Q: The target is a bacterial aspartyl protease: MGYNIFKMKENLQLKTRVKIANPTDISKYEEVDVIIDTGATFSVIKRERLKRLGISPIRKKKLKLANGDIIERDWGGACFIIEGKGEGVSDVIFAEENDTELLGLLSLEGMALSVDTKTGELKPIELFLL

The starting binder is a nanobody, numbered sequentially along its chain: QVQLQESGGGLVQAGGSLRLSCAASGSNILLGRLTWYRQAPGKQREWVATMSGLSRLTYASSVEGRFTLSRDNAKNTVYLQMNSLKPEDTAVYYCNLRILGEDYWGQGTQVTVSS

Computed backbone of the complex, before any changes:
Amino acid sequence: MGYNIFKMKENLQLKTRVKIANPTDISKYEEVDVIIDTGATFSVIKRERLKRLGISPIRKKKLKLANGDIIERDWGGACFIIEGKGEGVSDVIFAEENDTELLGLLSLEGMALSVDTKTGELKPIELFLL
Amino acid sequence: QVQLQESGGGLVQAGGSLRLSCAASGSNILLGRLTWYRQAPGKQREWVATMSGLSRLTYASSVEGRFTLSRDNAKNTVYLQMNSLKPEDTAVYYCNLRILGEDYWGQGTQVTVSS
């Protein structure tokens, strides 16, 4: 029961289990536990995972880091599925070796999900055609 | 409404220490990215350090090893412990919380390091 104490004090990190798939064949997927980072625009996924799923880069995209530096990363599309909550196709950044995997804001919105900023709970949002 | 309040600035001798606080209300700081910036007179605002939840701490090279981010979840507050302070650390320090695509800023706290 010491684990509950450590969970309360240190880990308030919002994580979720997500299935990642090639949009052309969602029956083949990999499950990962990823950090939900609502301060990031794009999801970032390990290059080798995307490659195993048959997802190829479309082009490079310029990204701004917190320090103001502009970097380039390979960019493409993936299907993101949170079982019982939602699914959607959205932008993915191919992680370089030292990048952390994360689920970004565009992927959450693509799955018709948001985050309650007080509790961390994933909640549905309405999607408007117009 | 999300609001941020910095505190802990002041005058300190070179080699000394200060701890800055950024207290947030209206949102849990764990759900976004909290970044410290600083701005010296006549200079552009400079990134200092970022905390993204508890999983990732990054620091500008000019402060790495001297400054340390930490947090008190019960107080919804992030701290910047600044050790081995130098005159070039003199600046107004601002915290920023980016959450659900929105940026929120505090008013800043002055840090002055005398030689």

A: All structures and binding outcomes here are computed predictions, not experimental measurements.

Q: What happens with L31Y in CDR1, plus R98K and G101R in CDR3?

A: The calculation disfavors this candidate against its parent, the best design so far. Binder Leu31 nestles among target Leu14, Val115, Thr117 and Gly120, while binder Arg98 and Gly101 hydrogen-bond to the target backbone at Gly39 and Thr38, respectively. Tyrosine may crowd the leucine's niche, but the candidate cannot be placed reliably.

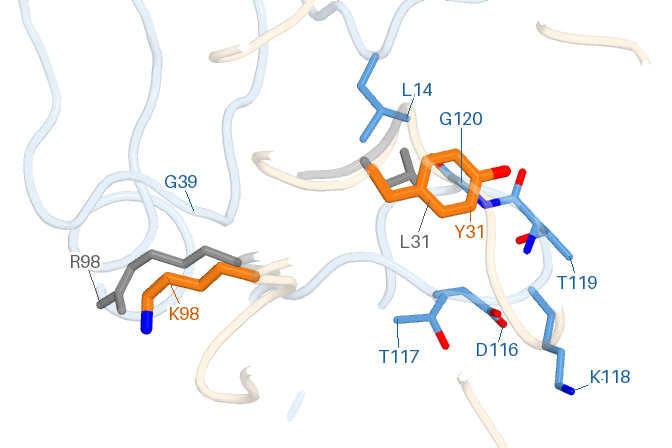
L31Y and R98K near target Leu14, Gly39 and Thr117, with old side chains gray, new ones orange and target residues blue. Dashes in these pictures mark polar contacts in a single prediction; the text counts only contacts that most of the models share.

Q: What about I99L and L100N in CDR3?

A: They are disfavored. Both original residues rest against target Thr117, and binder Leu100 also contacts target Thr38. The new arrangement is uncertain, though polar asparagine plausibly replaces that nonpolar surface poorly.

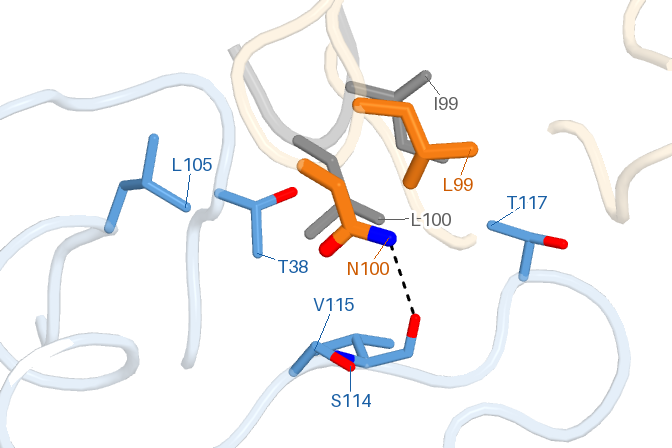
L100N and I99L near target Thr38, Leu105 and Thr117.

Q: And G26K with N28Y in CDR1?

A: The pair is disfavored. Binder Gly26 grazes target Thr117 and Lys118; binder Asn28 shares a backbone hydrogen bond with the former and leans on the latter. No dependable model emerges, so repulsion between the lysines is only a possibility.

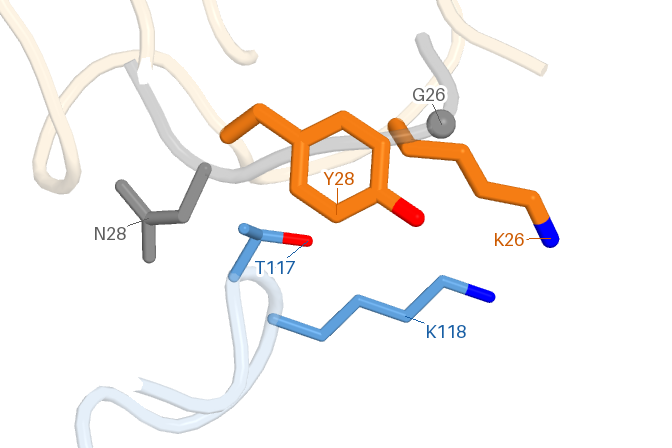
N28Y and G26K, overlaid on the parent's pose, near target Thr117 and Lys118.

Q: How do L30F in CDR1 and L100F in CDR3 fare?

A: The calculation disfavors them. Binder Leu30 lies against target Leu12, and binder Leu100 against target Thr38 and Thr117. Phenylalanine is also hydrophobic, suggesting a problem of size or shape, but the rings' positions are unresolved.

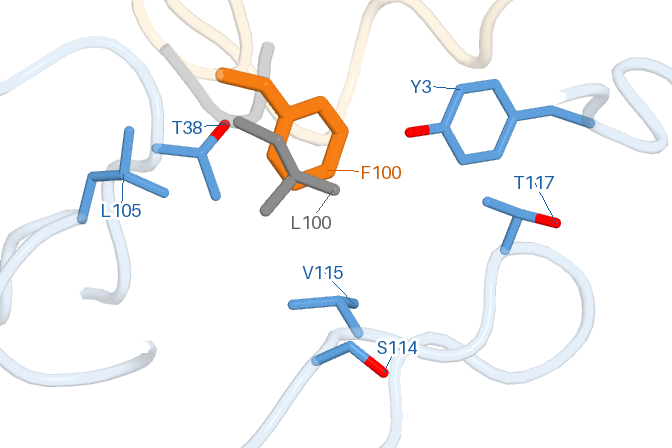
L100F near target Thr38, Leu105 and Val115.

Q: What of T50A in CDR2, with R98G and G101S in CDR3?

A: This candidate is disfavored. In the parent, Thr50 skims target Ala66, while Arg98 and Gly101 hold the target's Thr38–Gly39 backbone. Glycine cannot supply arginine's side-chain hydrogen bond, which may matter, but the new complex is too uncertain to tell.

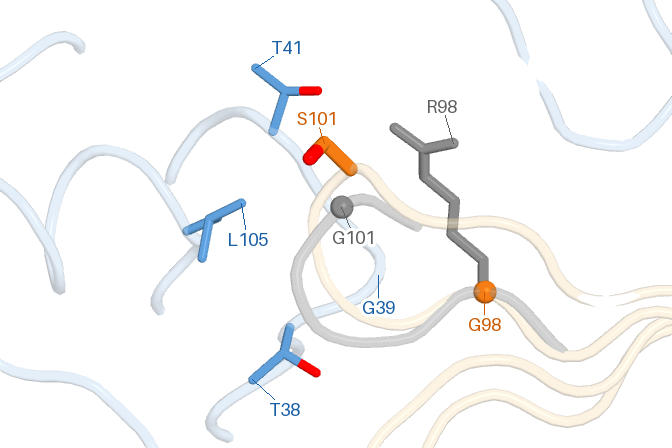
R98G and G101S, overlaid on the parent's pose, near target Thr38 and Gly39.

Q: And N28S in CDR1 with R98H in CDR3?

A: These are disfavored too. Binder Asn28 meets target Lys118, and binder Arg98 reaches target Gly39. Shorter replacements might fall short of those partners, although no trustworthy geometry confirms it.

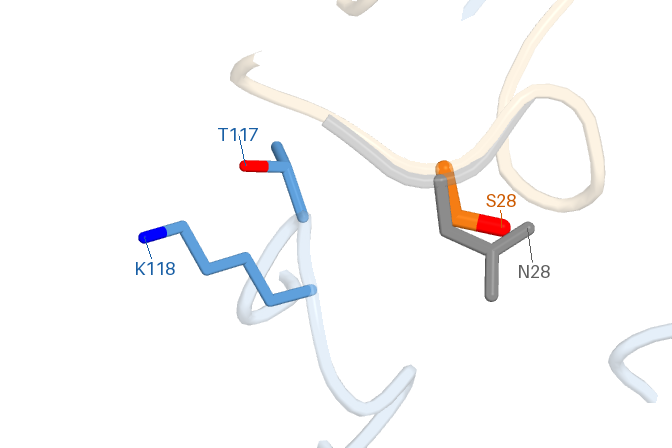
N28S, overlaid on the parent's pose, near target Thr117 and Lys118.

Q: What do S27A in CDR1 and L54A in CDR2 do?

A: They are favored by the calculation, and this candidate becomes the parent. Binder position 27 still grazes target Thr117, while position 54 loses a faint contact with target Leu12 and keeps one with Gln13. These marginal contacts do not explain the gain.

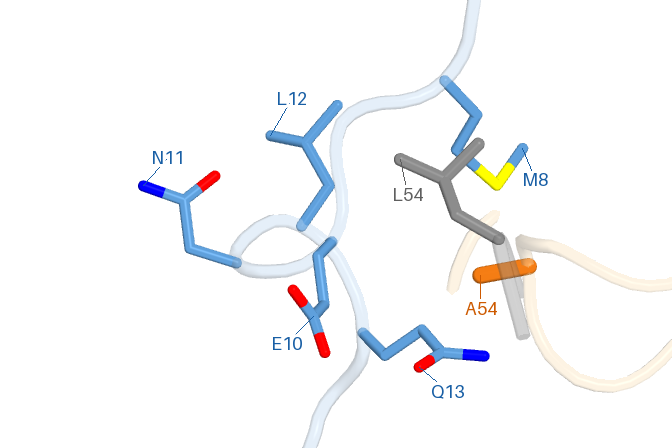
L54A near target Leu12 and Gln13.

Q: How about G32L, S55G and I99L, one in each CDR?

A: The calculation strongly disfavors them. Binder Gly32 and Ser55 only brush target Thr38 and Gln13, respectively, while binder Ile99 rests on target Thr117. The candidate's placement is unclear; exchanging glycines could disturb the loop shapes.

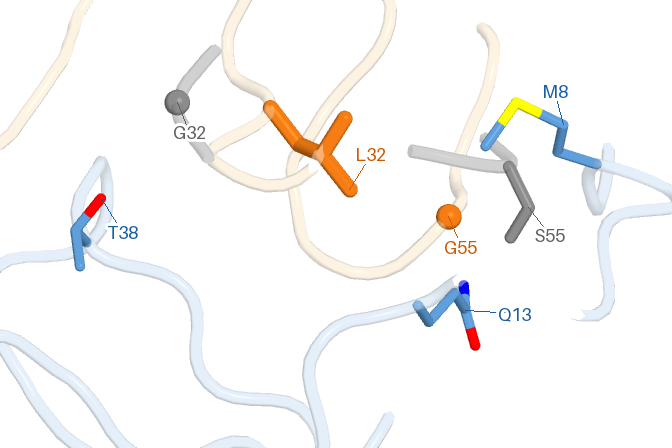
S55G and G32L near target Gln13 and Thr38.

Q: What if S55G comes with A54L in CDR2?

A: That pair is disfavored. Both parent residues lightly touch target Gln13, and the new contacts cannot be assigned. Restoring leucine undoes part of the earlier favored pair, but its effect is inseparable from the glycine's.

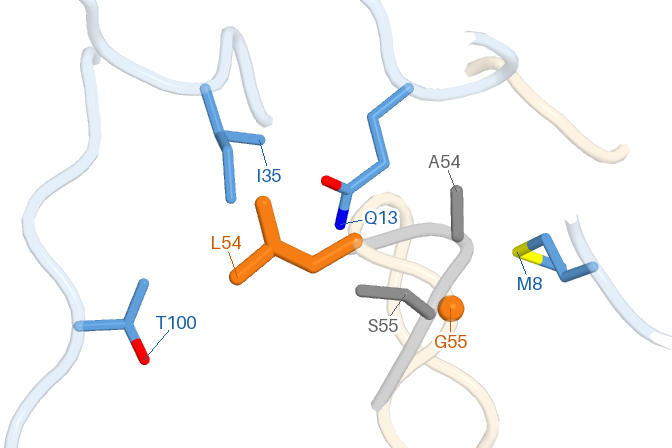
A54L and S55G, overlaid on the parent's pose, near target Gln13, Ile35 and Thr100.

Q: And A54L and R56L in CDR2, with I99A in CDR3?

A: The combination is disfavored. The binder shifts, bringing its Leu54 against target Asn11 and Gln13 and adding hydrogen bonds elsewhere, to target Asp37 and Leu12. Binder position 56 still skims target Thr100, but binder Ala99 loses isoleucine's contact with target Thr117. That loss may outweigh the additions.

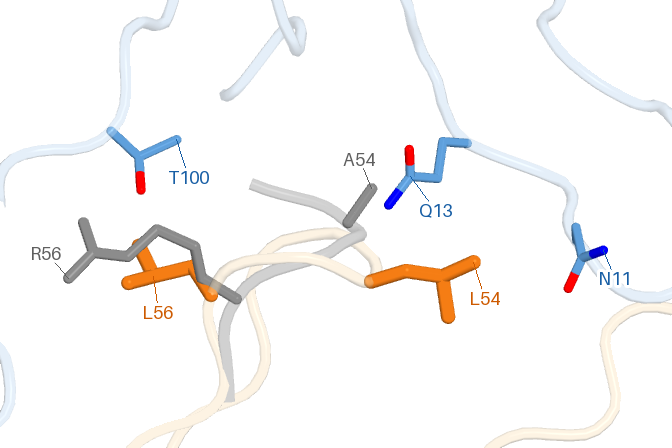
A54L and R56L near target Asn11, Gln13 and Thr100, with the parent overlaid on the new pose.

Q: What comes of R33L, A54Y and G101Y, across the three CDRs?

A: They are disfavored by the calculation. Leucine cannot keep binder Arg33's salt bridge to target Asp37, and tyrosines replace tiny residues beside target Gln13 and Thr38. An unpartnered charge or crowding could be responsible, but the modelled complex is unreliable.

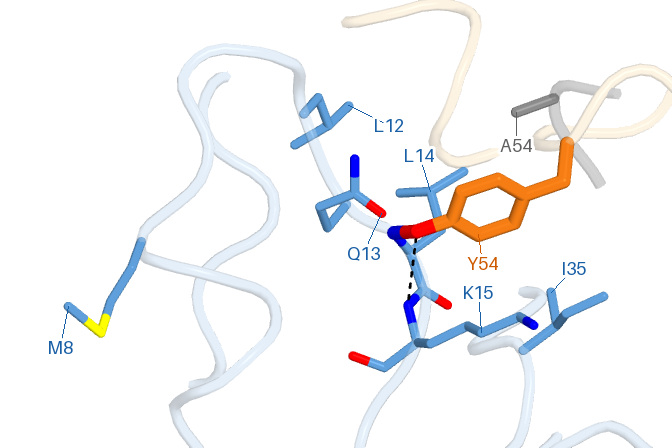
A54Y near target Leu12, Gln13 and Ile35.

Q: What about R33Q in CDR1 with G101L in CDR3?

A: The calculation favors this candidate, making it the parent. In a shifted pose, binder Gln33 trades the salt bridge for hydrogen bonds to target Asp37 and the Gly39 backbone. Binder Leu101 keeps glycine's backbone bond to target Thr38 and adds side-chain contact with Gly39, Ala40, Thr41 and Leu105. The leucine probably fills unused space while the amide satisfies polar partners, though neither edit is tested alone.

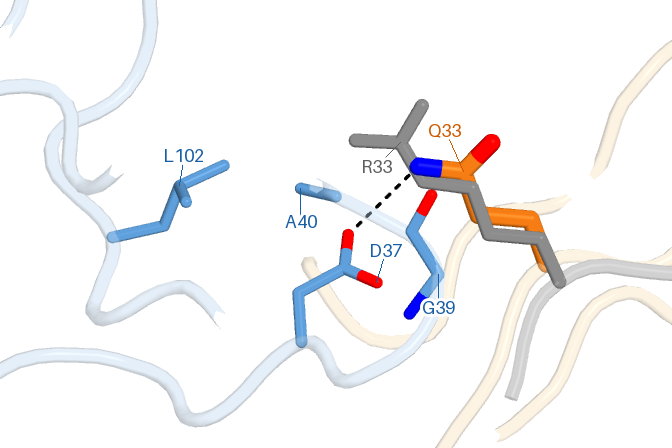
R33Q near target Asp37, Gly39 and Ala40.

Q: How do L31Q in CDR1 and R98Q in CDR3 compare?

A: They are heavily disfavored. Binder Leu31 occupies the niche by target Leu14 and Val115, and binder Arg98 lies against target Gly39. Burying a polar amide among hydrophobic side chains is a likely cost, although the candidate has no well-defined placement.

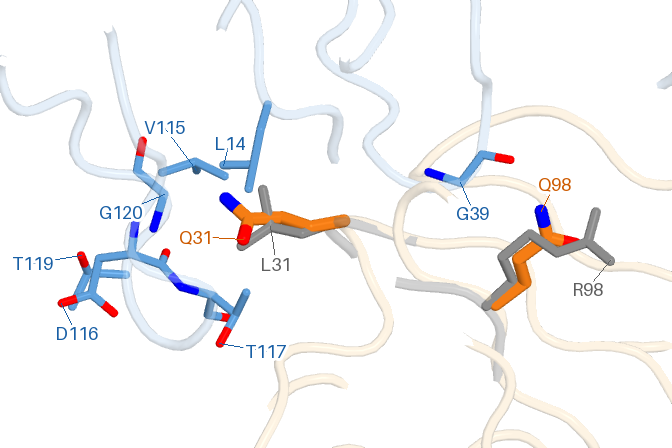
L31Q and R98Q, overlaid on the parent's pose, near target Leu14, Gly39 and Val115.

Q: And A27E with N28W in CDR1?

A: The calculation strongly disfavors the pair. Binder Glu27 hydrogen-bonds to target Thr117, which alanine only grazes. Binder Trp28 keeps asparagine's contacts, reaches target Leu12 and bonds to the target Lys118 backbone. Binder Leu31 loses contact with target Gly120, but the contacts hardly explain so large a drop.

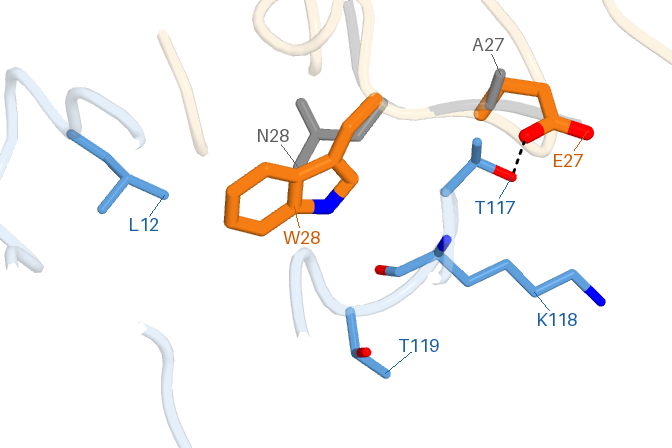
N28W and A27E near target Leu12, Thr117 and Lys118.

Q: What happens with G26D in CDR1, plus S52G and A54M in CDR2?

A: This candidate is strongly favored and becomes the parent. Binder Asp26 turns a glancing contact with target Lys118 into a salt bridge. Where alanine only brushes target Gln13, binder Met54 settles against target Val44, Asp99 and Leu102, its backbone hydrogen-bonding to target Thr100. Binder position 52 stays marginal, while binder Gly53 and Arg56 gain hydrogen bonds to target Asp37 and Gln13, respectively. Charge pairing and methionine's flexible hydrophobic reach may both contribute.

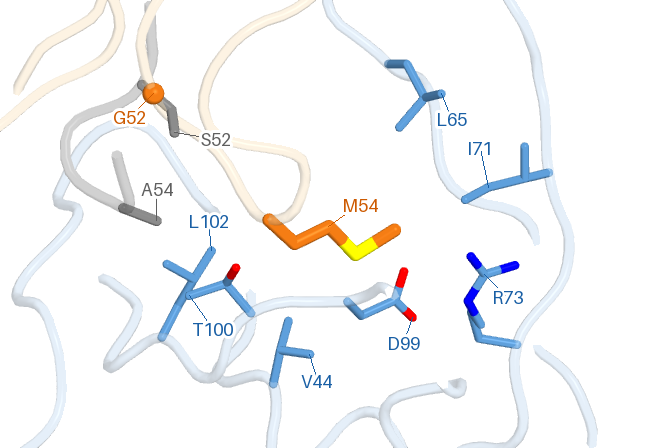
A54M and S52G near target Val44, Thr100 and Leu102, with the parent overlaid on the new pose.

Q: What of Q33H in CDR1 with R98Q in CDR3?

A: They are disfavored. Binder His33 keeps a hydrogen bond to target Asp37 but lacks glutamine's bond to the Gly39 backbone. Binder Gln98 makes less contact with that glycine than arginine does, and binder Leu101 loses target Ala40, suggesting a looser fit around this loop.

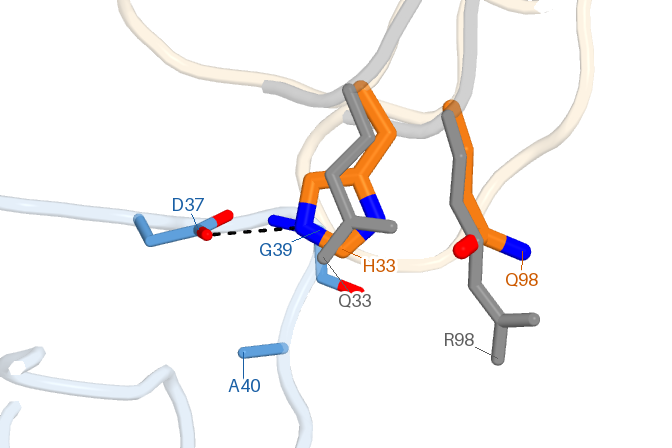
Q33H and R98Q near target Asp37, Gly39 and Ala40.

Q: And Q33K in CDR1 with R56H in CDR2?

A: The pair is strongly disfavored by the calculation. Binder Lys33 forms a salt bridge with target Asp37 and retains the bond to Gly39. However, binder His56 gives up arginine's hydrogen bond to target Gln13 and its close fit against Ile35 and Thr100, while binder Asp26 sits less snugly against target Lys118. The new charge pair apparently cannot compensate.

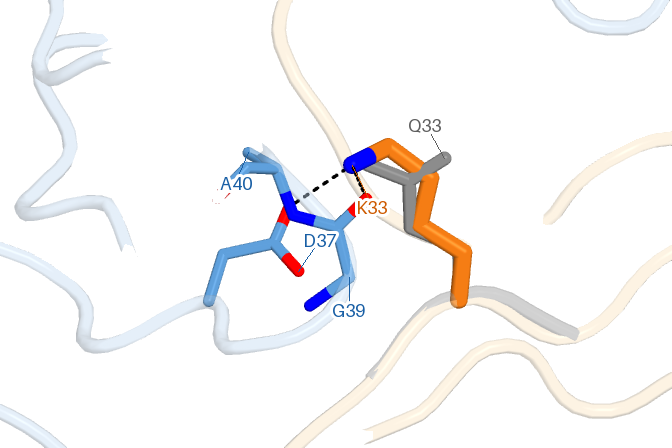
Q33K near target Asp37, Gly39 and Ala40.

Q: Which design comes out best overall?

A: The one carrying G26D, S27A, R33Q, S52G, L54M and G101L is strongly favored over the start, with a confidently predicted interface: QVQLQESGGGLVQAGGSLRLSCAASDANILLGQLTWYRQAPGKQREWVATMGGMSRLTYASSVEGRFTLSRDNAKNTVYLQMNSLKPEDTAVYYCNLRILLEDYWGQGTQVTVSS

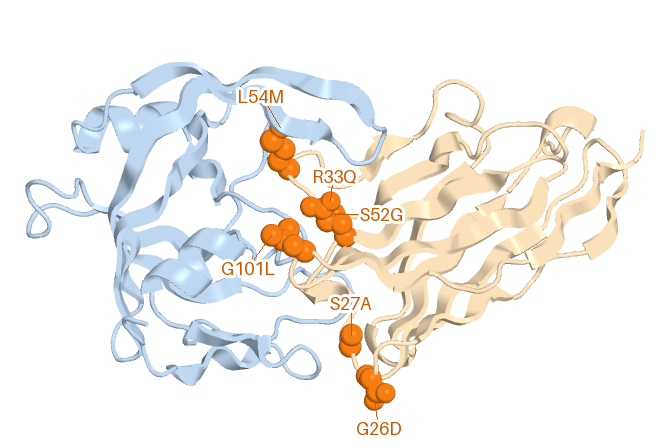
The final complex, with the target pale blue, the binder pale orange and side chains that differ from the start as orange spheres.

Q: What does this target want from a binder?

A: The predictions favor a close fit around the target's Asp37–Thr41 loop. Binder leucines 31, 100 and 101 all hydrogen-bond through their backbones to target Thr38, while their aliphatic side chains cover nearby surface, including target Leu14, Val115, Thr117 and Leu105. At binder position 33, neutral glutamine serves both target Asp37 and the Gly39 backbone.

Around that core, they favor an acid at binder position 26 facing target Lys118, a flexible hydrophobic chain at 54 reaching target Val44 and Leu102, and arginine at 56 spanning target Gln13, Ile35 and Thr100. They also favor keeping binder Asn28, Arg98 and Ile99.

The calculation disfavors candidates with polar or aromatic replacements at binder positions 31 and 100, large rings at 28, or shorter side chains at 56 and 98, and extra contacts alone do not ensure better predicted binding. Because every edit comes with others, these preferences for individual positions remain inferences.